The starting design is a nanobody (VHH) set against a protein of the polyketide cyclase / dehydrase and lipid transport family, possibly a single domain of it. All structures and binding outcomes here are computer predictions, not measurements.

Target sequence: MIAQRIHPPRSDDAKTSDNRLAVETTVAYLALPAPTLVARPDAVHVIVADSDDLGRWLYHLGGEVHRGPHTDDAALWTLRTETPVRGDGSKVAVRVHATVVDGDAVLVDVRRAVANV

Starting nanobody: QVQLVESGGGLVQAGGSLRLSCTASGYDSSLIIVAWYRQAPGKERELVAAIYALGSTDYADSVKGRFTISRDNTKNTVSLQMDSLKPEDTAVYYCNANVMNDGTVRASRFWGQGTQVTVSS

Computed backbone of the complex, before any changes:
């Protein structure tokens, strides 16, 4: 029986440190808001102050915004994006999170549906 | 289904002004970003100005101090005031919106059809 490695090698700590550096470099280069940064081996999480800051990440890096569970007039919105391609051809996954309170901004439909009976 | 309609393009002399408008309809949704892009012949589409949900704005360096993006909530309209126009501002201008529709978990992106701006010397 070939024994499997029980603990990940130091590469998880090295990967986390590499991921943090890549995202910090991107933040500095693009002047992005990143008040809280939590690096993990699989992604870097960025907690931003509001939906405008999340929009800045979306503007610079693209990606897809997802709305999480709604609780007490708010929901956590998450942008799923990634760093630009680095010199070695790699990218780092980024998750940008903002709490969005109901009614922050709504584009109103000026063409109403016909009312039902 | 969201529809974006641009207006206000046209021909203007260098140093002149134009005001573009982008009016949104057909949805009940939360705004993330509304932006103006432009594309000149033979060039890639480039960001010009953006306005975010809470009213923050960003501008391309080439238009800072000359262009102003604003939102009129009473008309569901985002406008781009373009002053001190130069021949290099000649392009098709596109409105783009990123919104979170009610009843979905994923934001959607919409584009207008574009409006021509031509600045003559």
């Amino acid at each position: 029986m070939i024994a499997q490695r029980i603990h990940p090698p130091r590469s998880d700590d090295a990967k986390t440190s590499d991921n943090r550096l890549a995202v910090e470099t991107t933040v500095a280069y693009l002047a992005l808001p990143a008040p809280t940064l939590v690096a993990r081996p699989d992604a870097v999480h960025v907690i931003v102050a509001d939906s405008d800051d999340l929009g800045r990440w979306l503007y610079h890096l693209g990606g897809e915004v997802h709305r999480g569970p709604h609780t007490d007039d708010a929901a956590l919105w998450t942008l799923r994006t990634e760093t630009p391609v680095r010199g070695d051809g790699s990218k780092v996954a980024v998750r940008v999170h903002a709490t969005v309170v109901d009614g922050d901004a709504v584009l109103v439909d000026v063409r109403r549906a016909v009312a039902n009976v | 289904q969201v529809q974006l309609v641009e207006s206000g393009g046209g021909l203007v002399q260098a140093g002149g002004s134009l005001r573009l408008s982008c009016t949104a309809s057909g949805y009940d949704s939360s705004l993330i970003i509304v932006a103006w892009y432009r594309q000149a012949p033979g060039k890639e589409r480039e960001l010009v100005a953006a306005i975010y949900a809470l009213g923050s704005t960003d501008y391309a360096d080439s238009v800072k101090g000359r262009f102003t993006i604003s939102r009129d909530n009473t008309k569901n309209t985002v406008s781009l005031q373009m002053d001190s126009l130069k021949p290099e501002d000649t392009a098709v201008y596109y409105c783009n919106a990123n919104v979170m529709n009610d009843g979905t978990v994923r934001a959607s992106r919409f584009w207008g059809q574009g409006t021509q701006v031509t600045v003559s010397s």

Residues are numbered sequentially along each chain, without an antibody numbering scheme. The nanobody's CDR2 lies along a target helix bearing D52, G55, R56, L58 and Y59. CDR1 reaches that helix, the target's W77 and a loop around its A105 and L107, while CDR3 pairs backbone to backbone with the target strand from V65 to R67. Each design adds a mutation to the template, the best nanobody so far.

## Design 1: G103A

G103, in the nanobody's CDR3, only grazes the target's R67. Should G103A be considered a downgrade from the template?

No, it is predicted to be essentially a lateral move, and the template stays. The alanine makes no lasting contact with the target. Nearby, the nanobody's D102 gains a salt bridge to target R67 and its V105 leans on that arginine, while its N101 loses a hydrogen bond there and its M100 leaves target H66. These shifts may cancel out.

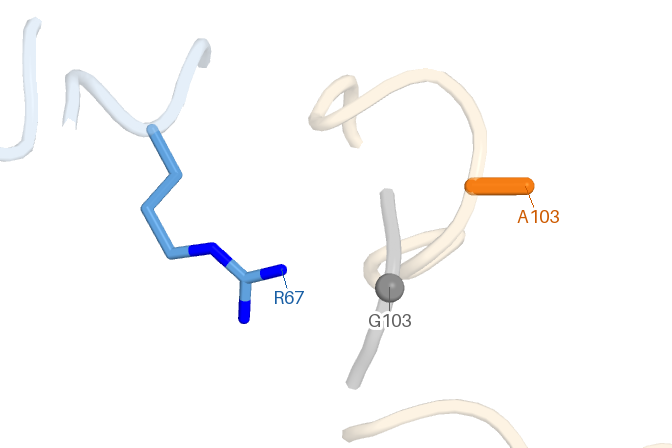
G103A near the target's R67, with the old side chain in gray, the new one in orange and target residues in blue. In every panel, a dashed line is a polar contact in that particular model; only those that persist from model to model count as bonds in the text.

## Design 2: Y52Q

The nanobody's Y52, in CDR2, rests against D52, G55 and R56 of the target helix. Does Y52Q affect how the nanobody binds?

It seems to: predicted binding weakens sharply, and the mutation is dropped. No reliable bound arrangement emerges, so there are no new contacts to inspect. Glycine has no side chain, so target G55 leaves a flat patch that a ring can cover. A flexible, polar glutamine is probably a poor substitute.

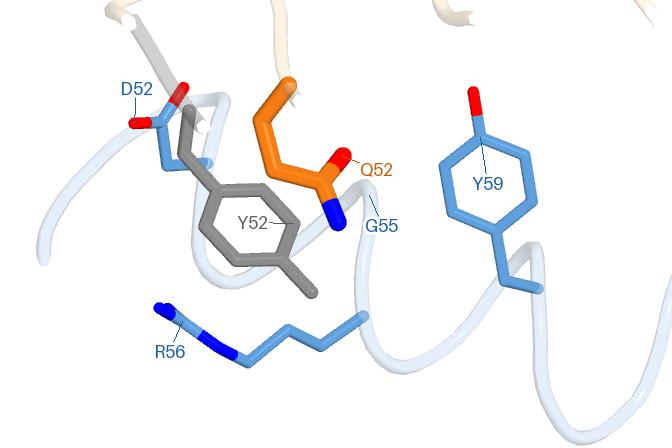
Y52Q with the target's D52, G55, R56 and Y59.

## Design 3: D58V

D58, in the nanobody's CDR2, forms a salt bridge with the target's R56. Is predicted binding up, down or flat after D58V?

Down, by a long way, so aspartate stays. The complex cannot be modelled with confidence. Valine offers neither a charge nor a hydrogen-bonding side chain, and probably leaves the arginine facing a greasy group where it had a polar partner.

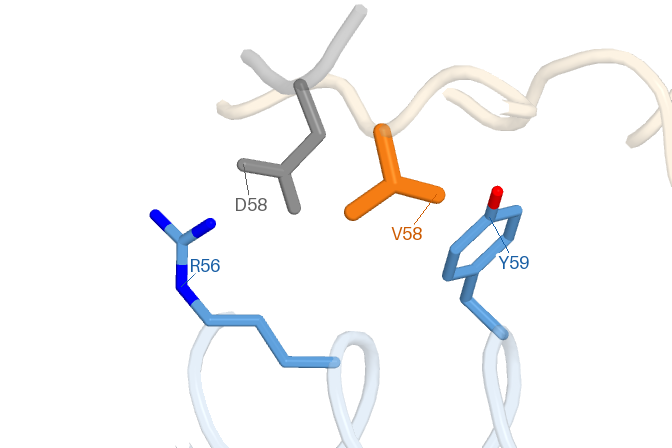
D58V beside the target's R56 and Y59.

## Design 4: I33F

The nanobody's I33, in CDR1, touches Y59 on the target helix. How would you characterise the impact of I33F on the bound state?

The bound state is predicted to be stabilised, and I33F enters the template. The phenylalanine keeps the contact with target Y59 and also reaches G55 and L58. Its larger ring likely fills space above the glycine that isoleucine leaves open, burying more nonpolar surface.

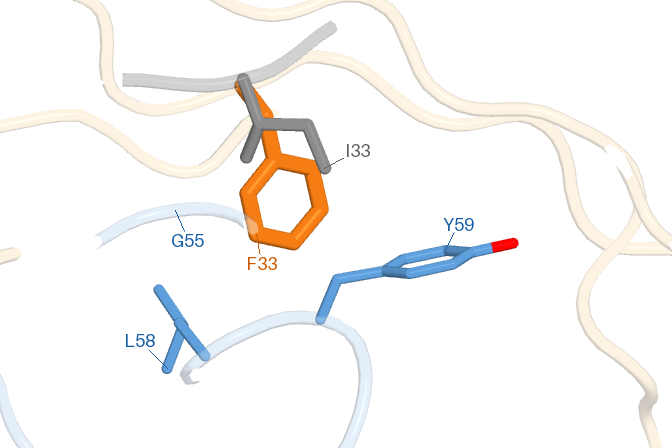
I33F with the target's G55, L58 and Y59.

## Design 5: D58S

In the new template, the nanobody's D58 still pairs with the target's R56. Is D58S a step down?

No, the prediction is about level, and the template keeps D58. Serine hydrogen-bonds to target R56 and touches Y59. The nanobody's S56 and the backbone of its T57 also pick up hydrogen bonds to the arginine, although S56 sits less closely against target D52. This polar network may make up for the salt bridge, something valine apparently cannot arrange.

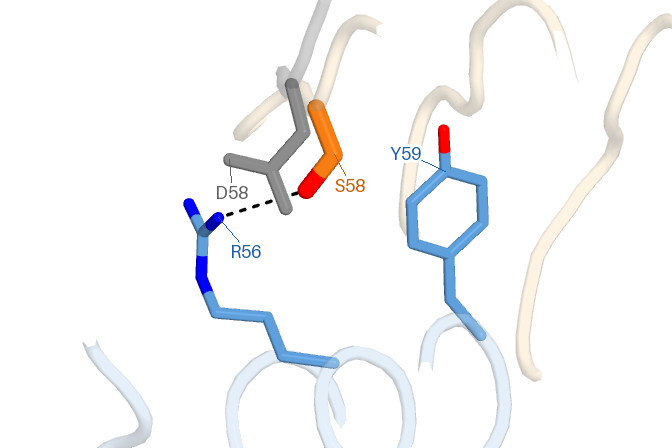
D58S next to the target's R56 and Y59.

## Design 6: Y52W

The nanobody's Y52 now contacts the target's Y59 as well as its D52, G55 and R56. Does Y52W make a difference to binding?

It seems to: modelled binding is far weaker, with no trustworthy placement of the nanobody, and the mutation is discarded. Being aromatic is evidently not enough. Tryptophan's fused rings may be too bulky for a site that accommodates tyrosine.

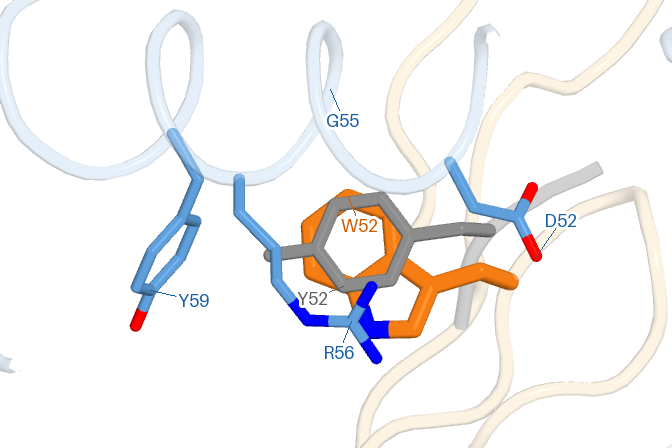
Y52W with the target's D52, G55, R56 and Y59.

## Design 7: G26Y

G26, in the nanobody's CDR1, has no stable contact with the target. Up, down or flat: where does G26Y leave predicted binding?

Flat, and the template is unchanged. The tyrosine finds no consistent partner either. This position probably lies outside the working interface, where even a large ring adds little.

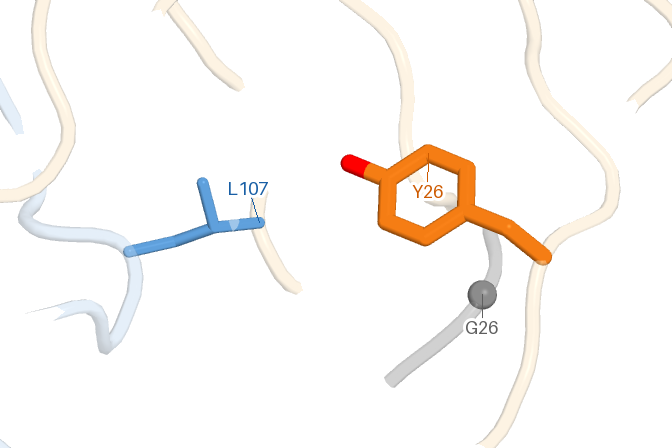
G26Y shown with the target's L107.

## Design 8: Y52F

The template's Y52 lies over the target's D52, G55, R56 and Y59. What does Y52F do to the bound state?

It stabilises it in the prediction, and Y52F joins I33F in the template. Phenylalanine touches the same target residues. Around it, the nanobody's S56 and T57 gain hydrogen bonds to target R56, and its D58 settles against Y59. Its S56 loses some contact with target D52, and its framework N76 loses a hydrogen bond to target V108.

Taken with glutamine and tryptophan, this suggests that the site suits a single six-membered ring. Removing the hydroxyl may let CDR2 seat better around the arginine.

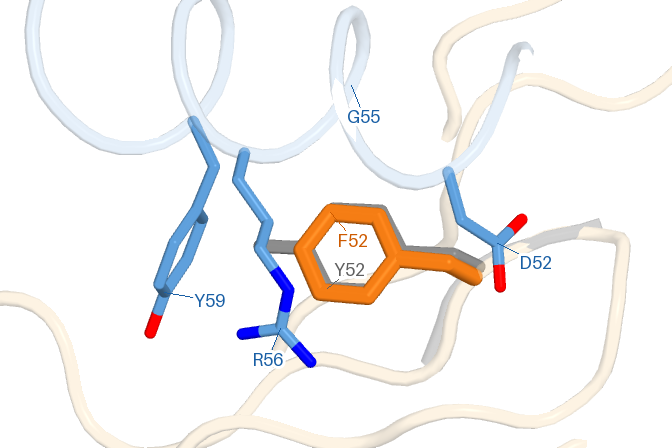
Y52F with the target's D52, G55, R56 and Y59.

## Design 9: S30T

S30, in the nanobody's CDR1, sits against the target's W77. Does S30T count as a downgrade?

No, it is computed to be a sideways move and is not carried forward. Threonine keeps the W77 contact, while the nanobody's I32 and M100 slip away from target V65 and H66, respectively. The extra methyl seems to be tolerated without finding anything useful to do.

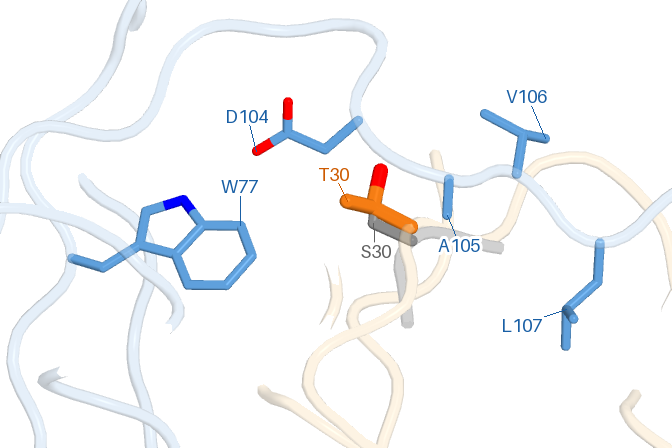
S30T with the target's W77 and loop residues D104 to L107.

## Design 10: A107Q

The nanobody's A107, in CDR3, touches the target's V65 and shares a backbone-to-backbone hydrogen bond with it. Does A107Q affect binding?

It doesn't appear to in the prediction, and the template retains alanine. The glutamine holds no steady contact with the target, so the link to V65 is gone at no clear cost. The contacts do not explain why, though this part of CDR3 may contribute little.

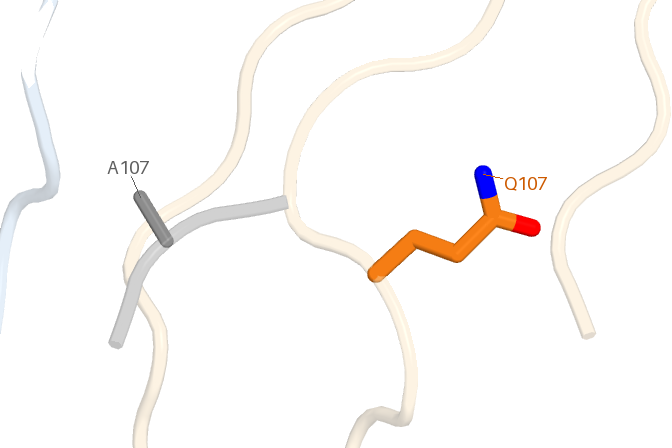
A107Q, with the old nanobody laid onto the new pose and no target residue near enough to draw.

## Design 11: T104I

T104, in the nanobody's CDR3, hydrogen-bonds through its backbone to the target's R67. Is predicted binding up, down or flat with T104I?

Down, so threonine stays. The isoleucine makes no persistent target contact, and the hydrogen bond disappears. Since that bond involves the backbone, the effect is probably indirect: replacing a hydroxyl with a larger nonpolar group may alter the shape of the CDR3 turn.

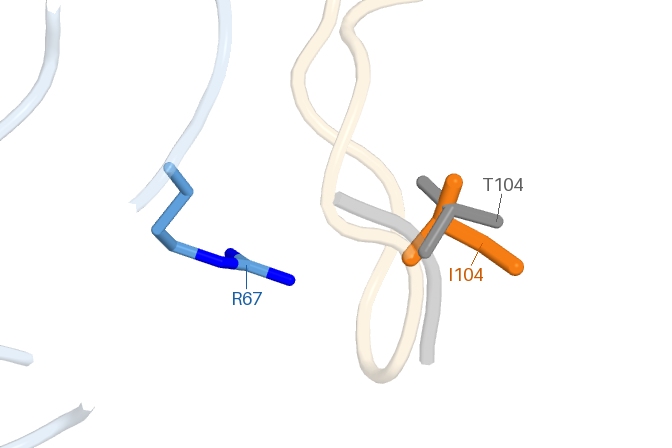
T104I near the target's R67.

## Design 12: D58N

The template's D58 now combines its salt bridge to target R56 with a hydrogen bond to target H60 and contact with Y59. How would you describe the effect of D58N on the bound state?

The modelled bound state is destabilised, and the mutation is left behind. Asparagine keeps only the Y59 contact. Elsewhere, the nanobody's A35 comes away from target Y59, and its N76 meets target V108.

Lost charge is unlikely to be the whole explanation, since neutral serine is tolerated, albeit in an earlier template. Serine forms a replacement hydrogen bond to R56 and asparagine does not, so engaging the arginine may be what matters.

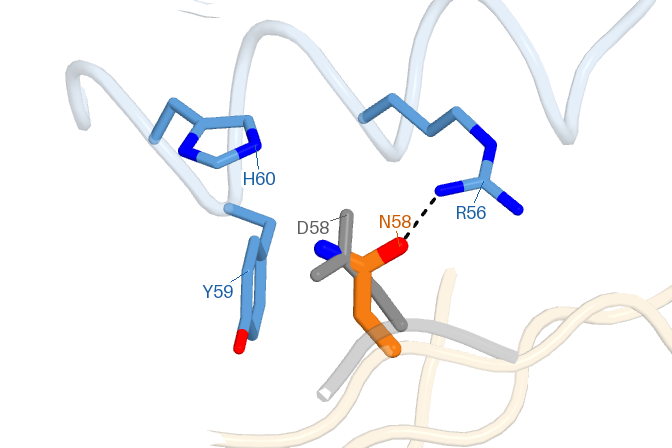
D58N with the target's R56, Y59 and H60.

## Design 13: N101Q

The nanobody's N101, in CDR3, makes a hydrogen bond from its backbone to the target's R67. Should N101Q be regarded as a downgrade?

No, predicted binding is much the same, and the template stands. Glutamine preserves the bond, and the nanobody's N76 regains its hydrogen bond to the backbone of target V108. With the main chain making the contact at 101, a slightly longer amide side chain probably matters little.

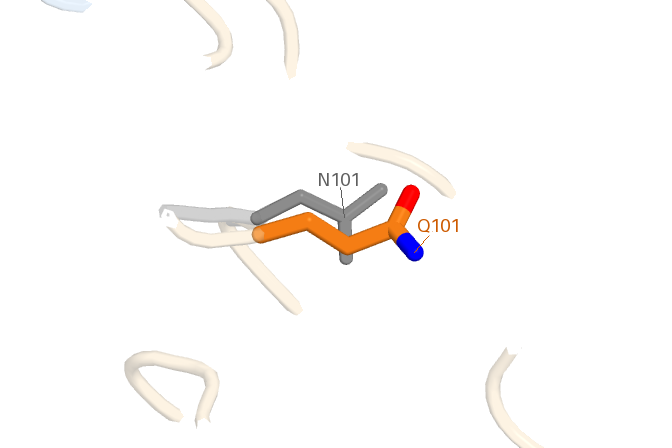
N101Q, with no target residue close enough to be drawn.

## Design 14: L54H

L54, in the nanobody's CDR2, lies among the target's D50, D52 and D104, with its backbone hydrogen-bonded to D52. Does L54H change how the nanobody binds?

It seems to: predicted binding improves, and L54H is added to the template. Histidine keeps the backbone bond and hydrogen-bonds through its side chain to target D52 and D104, though it no longer touches D50. The nanobody's S30 and N76 gain hydrogen bonds to the backbone of target D104 and V108, respectively. Its G55 and S56 give up backbone bonds to target D52, and its I32 leaves target V65.

The likely reason for the gain is that leucine offers these acidic groups only a hydrocarbon surface, whereas histidine can donate hydrogen bonds.

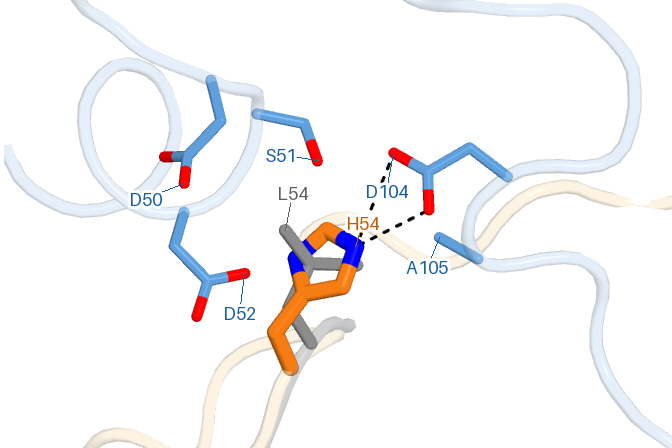
L54H among the target's D50, S51, D52, D104 and A105.

## Design 15: Y27F

In the current template, Y27 of CDR1 just brushes the target's R112. Up, down or flat: what is expected of binding after Y27F?

Flat, so the template keeps tyrosine. Phenylalanine lies against the target's L107 and D109, but these contacts bring no clear predicted benefit. They may be too exposed, at the rim of the interface, to matter much.

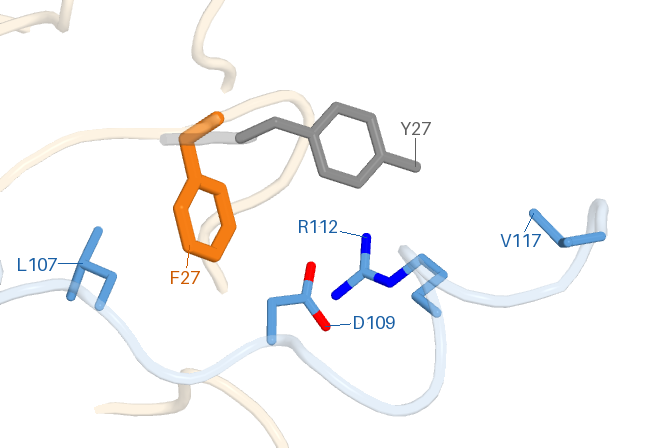
Y27F with the target's L107, D109, R112 and V117.

## Design 16: D58L

The template's D58 retains its salt bridge to target R56, its hydrogen bond to H60 and its contact with Y59. What impact does D58L have on the bound state?

The bound state is predicted to be severely destabilised, with no dependable docking arrangement, and the mutation is rejected. Like valine, leucine cannot hydrogen-bond through its side chain. Both results point to a need for a polar partner facing target R56.

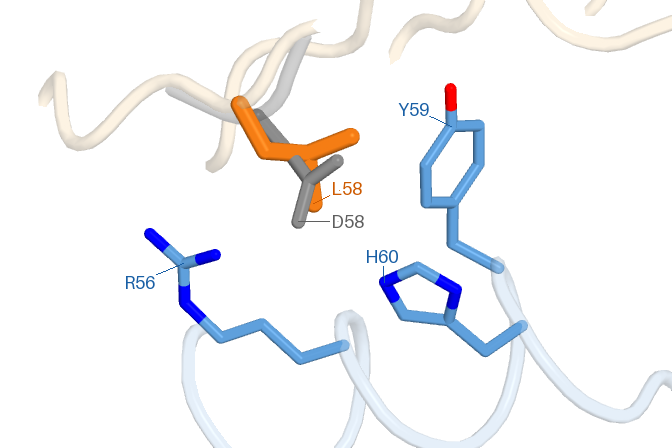
D58L laid onto the earlier design's pose, with the target's R56, Y59 and H60.

## What the target asks of a binder

The best design carries I33F, Y52F and L54H. It is predicted to bind far better than the starting nanobody, and its interface is modelled with confidence.

Final nanobody: QVQLVESGGGLVQAGGSLRLSCTASGYDSSLIFVAWYRQAPGKERELVAAIFAHGSTDYADSVKGRFTISRDNTKNTVSLQMDSLKPEDTAVYYCNANVMNDGTVRASRFWGQGTQVTVSS

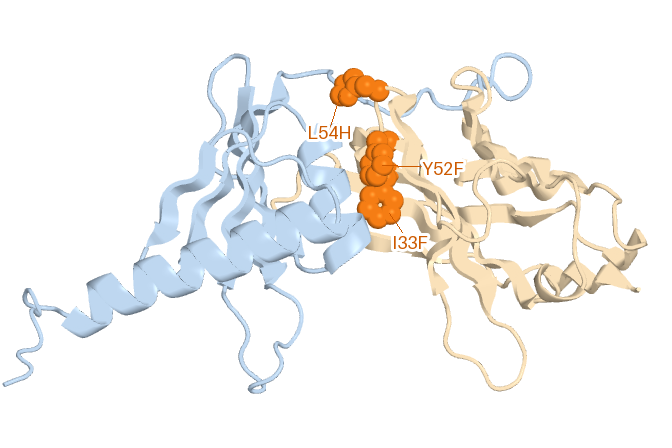
The whole final complex, with the target in pale blue, the nanobody in pale orange and the side chains that differ from the start as orange spheres.

The predictions favor a close fit to the target helix from D52 to H60. Phenylalanines at nanobody positions 33 and 52 cover the surface around target G55 and Y59. Position 52 appears particular about shape, so glutamine and tryptophan are best avoided there.

Around those rings, the predictions favor polar side chains matched to the target's charges. Histidine at nanobody position 54 engages target D52 and D104. Position 58 calls for a partner for target R56: aspartate serves and serine is tolerated, while asparagine fares worse and valine and leucine far worse.

CDR3 holds the target's V65 to R67 strand largely through its backbone, and the predictions favor keeping threonine over isoleucine at nanobody position 104. The substitutions tried at nanobody positions 26, 27, 30, 101, 103 and 107 make little predicted difference. The computed gains come from aromatic cover on the helix and hydrogen bonds to the acidic patch beside it.